Tuning a minibinder against a DnaJ-like chaperone

The target is a DnaJ-like membrane chaperone protein from Gammaproteobacteria: MHSLAAVISSKTGGGNWQQAQRGPTLEDACNVLGVKPTDDATTIKRAYRKLMSEHHPDKLVAKGLPPEMMEMAKQKAQEIQQAYELIKQQKGFK

The starting design is a 67-residue minibinder: MSDEEEKRQLIRELRKYIRKYKRAVRRGGANSLEARYFLLTIYFLYLMLQAIDEENYREIVIRLFNE

Structure prediction before any mutation:
């Protein structure tokens, strides 16, 4: 039995953007966290926490507190968190 | 570092930044840049804690804010 995604992919024939009707994939989310889809939950959770720690605002701002850096840090946290939530949903761990 | 050691470290950091946030609010209000930076730092730490302790992370942070 073939997945619907495999059938759709086999019928396009080229870099056609019309098939990109879904949001980010498990592979995309794993790339954000720097993990493999086959990694276990413990590995994925540690990668998530490490990445959050690396983008921790206190580590990024030594002096000035410009609002632009606040928004950038918030957007980065949202990107990382959204990738993590997608992986949790797709792999079924909590 | 083990998850339990990391959790303890996160709780210590949360307590530290919650105190900094409260001080910044007293000095310049909740909309001050300093207060907003500390709150964002607390948010990062909160998300990290959630990943370690999905069951109790909210209760832990609420208790830290009430100290």

The site spans several target helices and a loop carrying H56, P57 and D58. The target's M52, P57, M70 and A77 offer nonpolar surface, with the positively charged R49 to one side. The binder lays its second helix across this patch, while D3 and E6 in its first helix form salt bridges with the target's R49.

All structures and binding effects here are computed, and none are measured. Each step makes one or two substitutions in the best design so far.

1. Q: In the binder's second helix, T41 rests against the target's H56. What does T41A do? A: It scores above the starting design and is carried forward. A41 makes a backbone hydrogen bond to H56, while the binder's Y17 stops packing against the target's D58. The smaller side chain may let the helix settle closer to the loop.

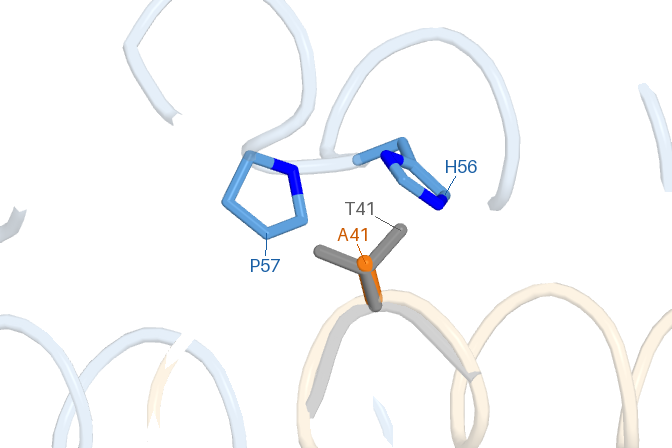
T41A near target H56 and P57, with the old binder laid onto the new pose, the old side chain gray, the new one orange and target residues blue. Dashes in these pictures mark polar contacts in a single prediction; the description keeps to bonds found in a majority of the models.

2. Q: In the first helix, E6 forms a salt bridge with the target's R49, and Y17 now touches its H56. How does E6Q/Y17R fare? A: The pair scores far below the best design so far. No reliable binding pose emerges. Neutralizing E6 and adding an arginine may both be unwelcome beside a basic site, but their effects cannot be separated.

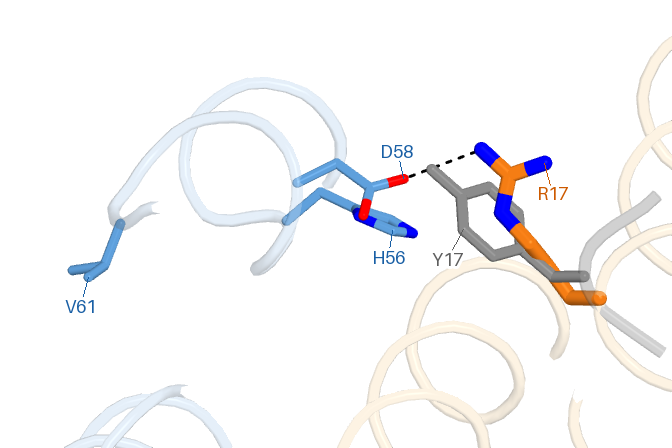
Y17R with the target's H56, D58 and V61.

3. Q: L47, in the second helix, lies against the target's M52 and Q81. What if it changes along with E6, the partner of target R49, in E6Q/L47D? A: This scores far below the best design so far, and the binder's placement becomes uncertain. Burying a carboxylate beside methionine is probably costly. Since E6Q is never tried alone, its share is unknown.

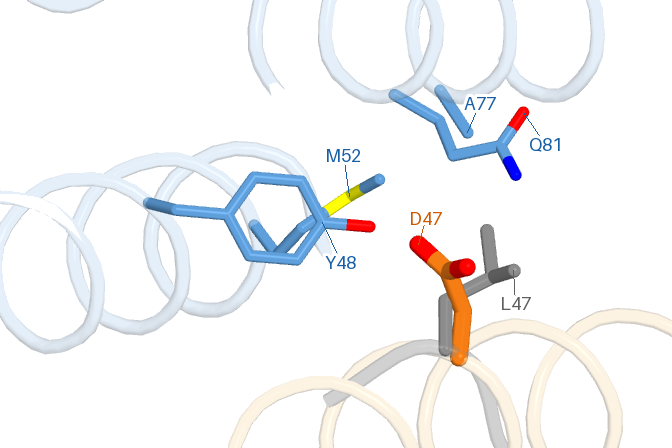
L47D laid onto the earlier design's pose, with target Y48, M52, A77 and Q81.

4. Q: Near the end of the second helix, A51 nestles among the target's Y48, R49 and Y84. What happens with A51L? A: The variant scores far below the best design so far, with no dependable model of the complex. Leucine keeps the position nonpolar, so the likely problem is too much bulk for the space.

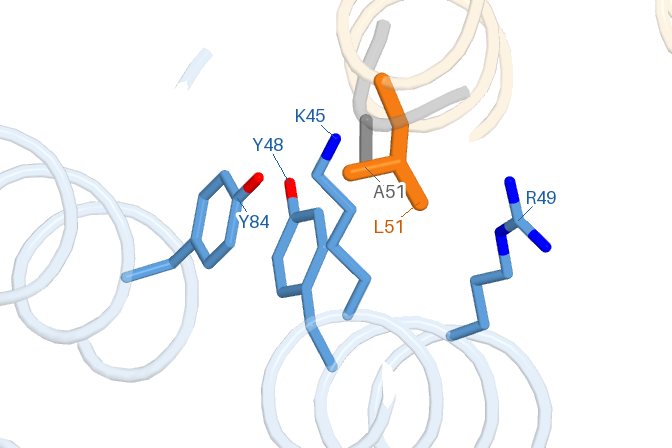
A51L with the target's K45, Y48, R49 and Y84.

5. Q: M48 reaches from the second helix to the target's R49, M52 and S53. How does M48R compare? A: It scores far below the best design so far. The prediction settles on no clear arrangement, plausibly because arginine replaces nonpolar packing with a positive charge right beside R49.

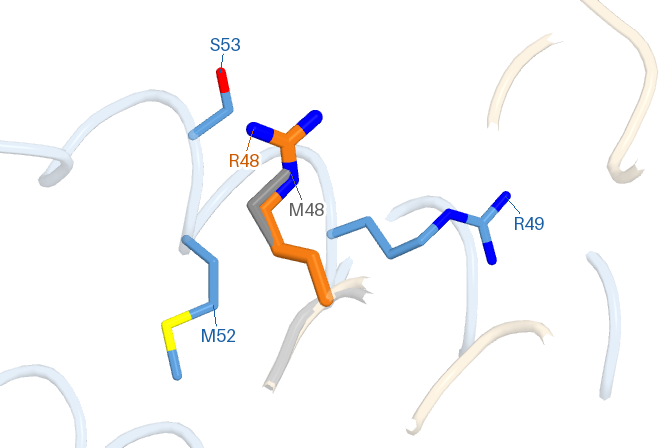
M48R laid onto the earlier design's pose, with target R49, M52 and S53.

6. Q: I52, also in the second helix, leans on the target's R49. What is the effect of I52K? A: Lysine scores far below isoleucine and leaves the pose unresolved. Isoleucine can cover the hydrocarbon stem of an arginine, whereas lysine probably brings repulsion between like charges.

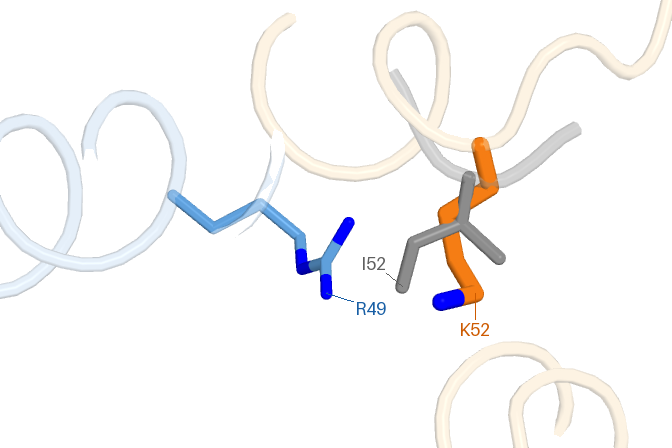
I52K with the target's R49.

7. Q: Y37 in the second helix contacts the target's P57, G64, L65 and M70, and F65 in the third touches the target's L4. What comes of Y37D/F65N? A: Together they score far below the best design so far, without a trustworthy pose. Swapping two aromatic rings for short polar groups could strip away interface packing, unsettle the binder's fold, or both.

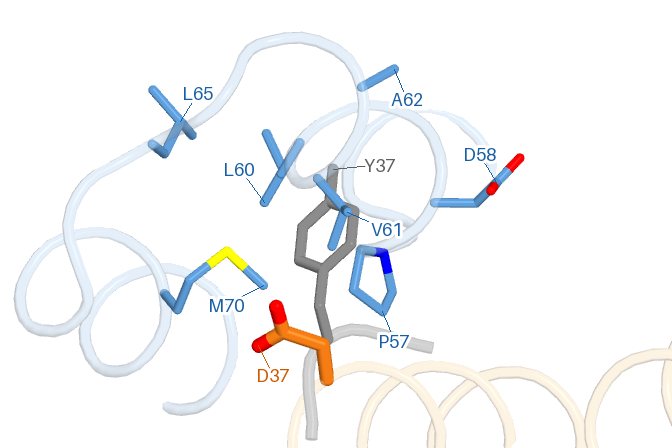
Y37D with the target's P57, D58, L60, V61, A62, L65 and M70.

8. Q: Q50, in the second helix, only grazes the target's E85. Where does Q50L land? A: It scores far below the best design so far, and the binder can no longer be placed reliably. The faint original contact does not explain so large a drop.

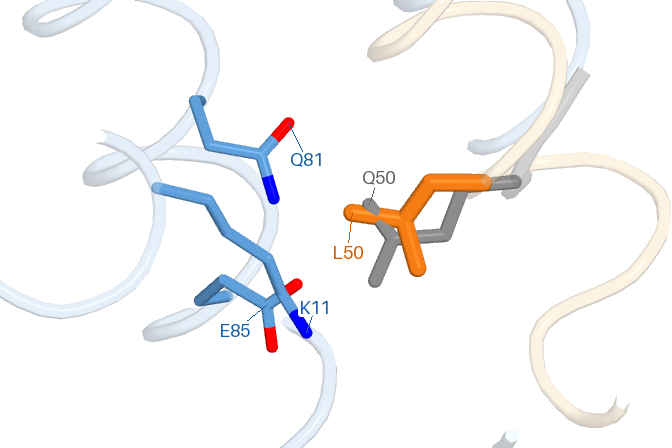
Q50L with the target's K11, Q81 and E85.

9. Q: L40 sits in the second helix against the target's P57, M70 and K74. What does L40M bring? A: Methionine scores far below leucine, yielding no convincing complex. Both are hydrophobic and similar in size, which suggests that leucine's branched shape fits here better than a longer, more flexible chain.

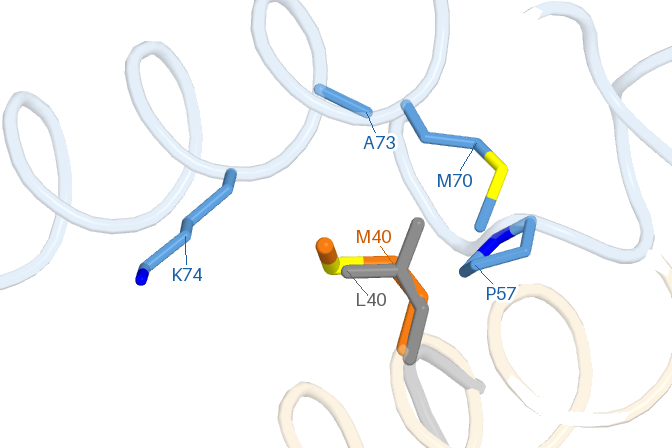
L40M with the target's P57, M70, A73 and K74.

10. Q: Neither A30, in a binder loop, nor F38, in the second helix, keeps steady contact with the target. How does A30S/F38D do? A: The result scores below the best design so far. S30 stays off the interface, D38 brushes the target's K63, and the binder's Y37 gains a hydrogen bond to the backbone of target D58. Losing the phenylalanine may weaken the binder's own packing, though neither substitution is tested alone.

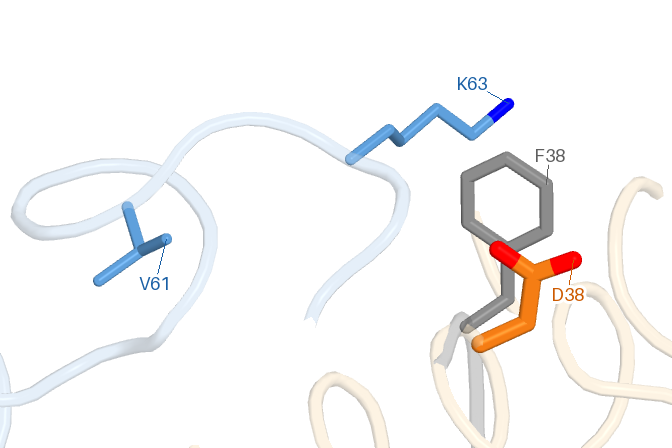
F38D with the target's V61 and K63.

11. Q: Y21, in the first helix, has no lasting contact with the target. What follows from Y21H? A: It scores about level with the best design so far and is not kept. Histidine finds no steady partner either, consistent with a position that contributes little to the interface.

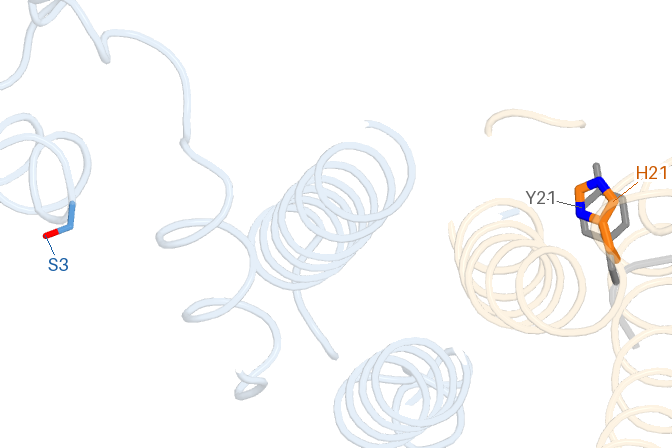
Y21H with the target's S3.

12. Q: The second helix's A51 is flanked by the target's Y48, R49 and Y84. What happens with A51S? A: Serine scores far above alanine, and it joins T41A in the best design so far. S51 still packs against Y48 and Y84, and adds a hydrogen bond to R49 and a backbone hydrogen bond to the target's K45. Taken with A51L, this suggests a tight space that has room for a hydroxyl and polar partners to satisfy it.

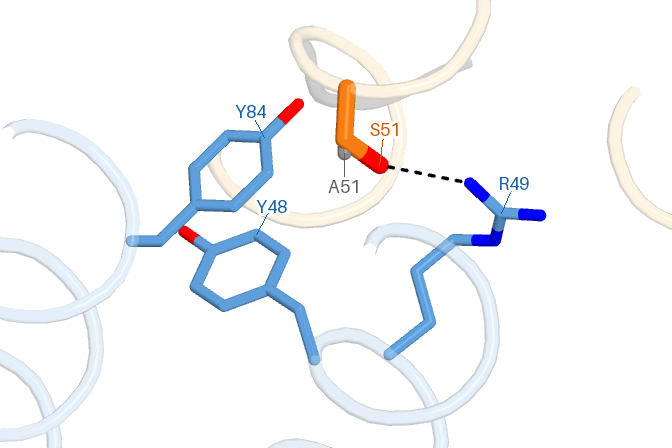
A51S with the target's Y48, R49 and Y84.

13. Q: Along the second helix, A41 has a backbone hydrogen bond to the target's H56, and M48 meets its R49, M52 and S53. How does A41M/M48W fare? A: This combination scores far below the best design so far and gives no reliable pose. Both side chains grow, so crowding at either position could hold the helix away from the target.

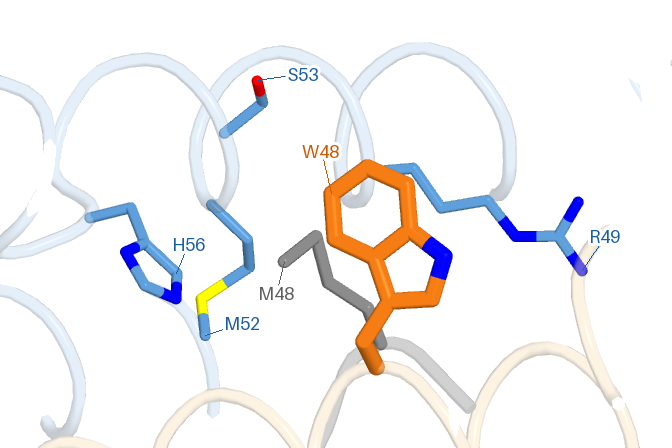
M48W with the target's R49, M52, S53 and H56.

14. Q: E54, in a binder loop, forms a salt bridge with the target's K88, while I62 in the third helix has no steady target partner. What does E54F/I62R do? A: It scores above the best design so far, and both substitutions are kept. F54 gives up the salt bridge and lies against the target's K94, while R62 remains off the interface. The binder's Y37 gains packing with target L60 and M70, and its R36 loses contact with M70. A ring against lysine's hydrocarbon stem may outweigh the lost charge pair, but either substitution could account for the gain.

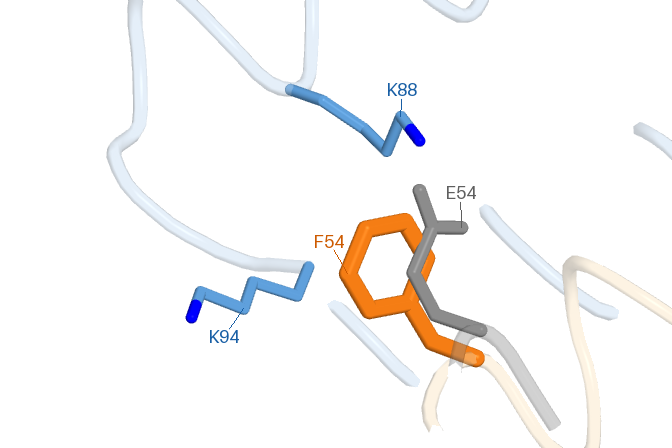
E54F with the target's K88 and K94.

15. Q: E34 in the second helix just skims the target's L65, and E59 in the third makes no consistent target contact. What is the effect of E34T/E59A? A: The variant scores below the best design so far. Neither new residue engages the target steadily. The binder's Y17 gains a hydrogen bond to target D58, but its Y37 loses a hydrogen bond to the backbone of target P57 and packing with target L60, and its Y43 leaves target A77. A small shift in how the helix sits may be responsible.

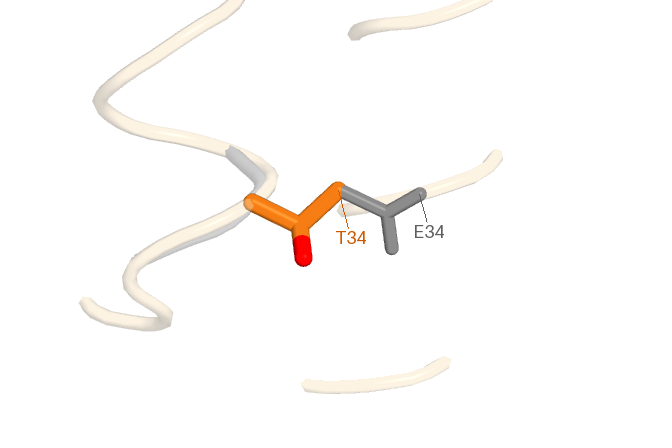
E34T, with the old binder laid onto the new pose and no target residue close enough to draw.

16. Q: In the second helix, Y43 touches the target's A77, while S51 sits against target Y48 and Y84 and hydrogen bonds to R49. How does Y43M/S51A compare? A: It scores far below the best design so far, and the pose becomes uncertain. Step 12 suggests that removing the serine hydroxyl is costly. Earlier designs with A51 did hold a pose, however, so Y43M may contribute too.

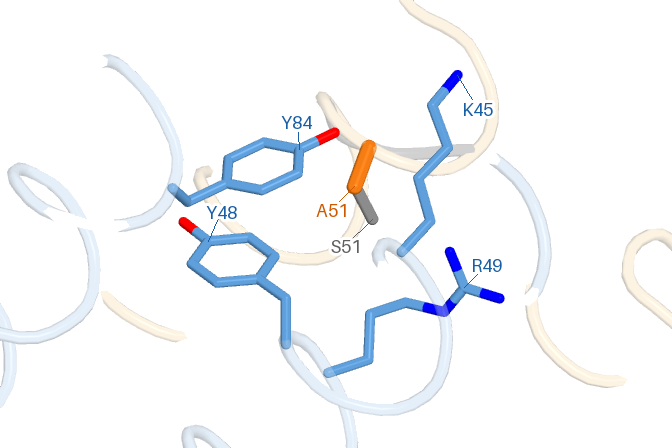
S51A laid onto the earlier design's pose, with target K45, Y48, R49 and Y84.

The best design overall comes from step 14 and carries T41A/A51S/E54F/I62R. It scores far above the start and has a confidently predicted interface. Its sequence is: MSDEEEKRQLIRELRKYIRKYKRAVRRGGANSLEARYFLLAIYFLYLMLQSIDFENYREIVRRLFNE

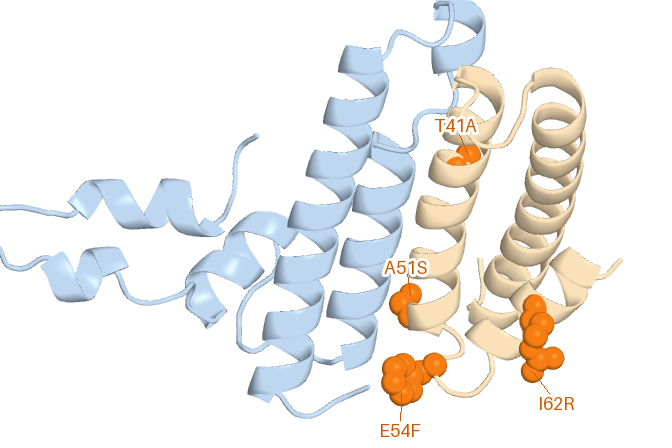
The final complex, with the target pale blue, the binder pale orange and side chains that differ from the start as orange spheres.

What does this target want from a binder? The predictions favor a helix with a closely fitted nonpolar face. The binder's Y37 and L40 cover the target's P57 and M70, with Y37 also hydrogen bonding to the P57 backbone, and its L47 and M48 cover target M52. Between them, binder F44 lies across the target's M52, H55, H56, P57, A73 and A77, and binder L45 meets H56, although neither is varied here.

The clearest preferences are for small side chains: alanine at binder position 41, beside the target's H56, and especially serine at 51, where it can hydrogen bond to the target's R49. The favored design surrounds that arginine with acidic D3 and E6 and nonpolar M48 and I52. Binder F54 and R62 are supported only as a pair.

The predictions argue against positive charge at binder positions 48 and 52, leucine at 50 or 51, and methionine at 40. Aspartate at 37 or 47 and extra bulk at 41 or 48 also look unfavorable, though that evidence comes only from paired substitutions.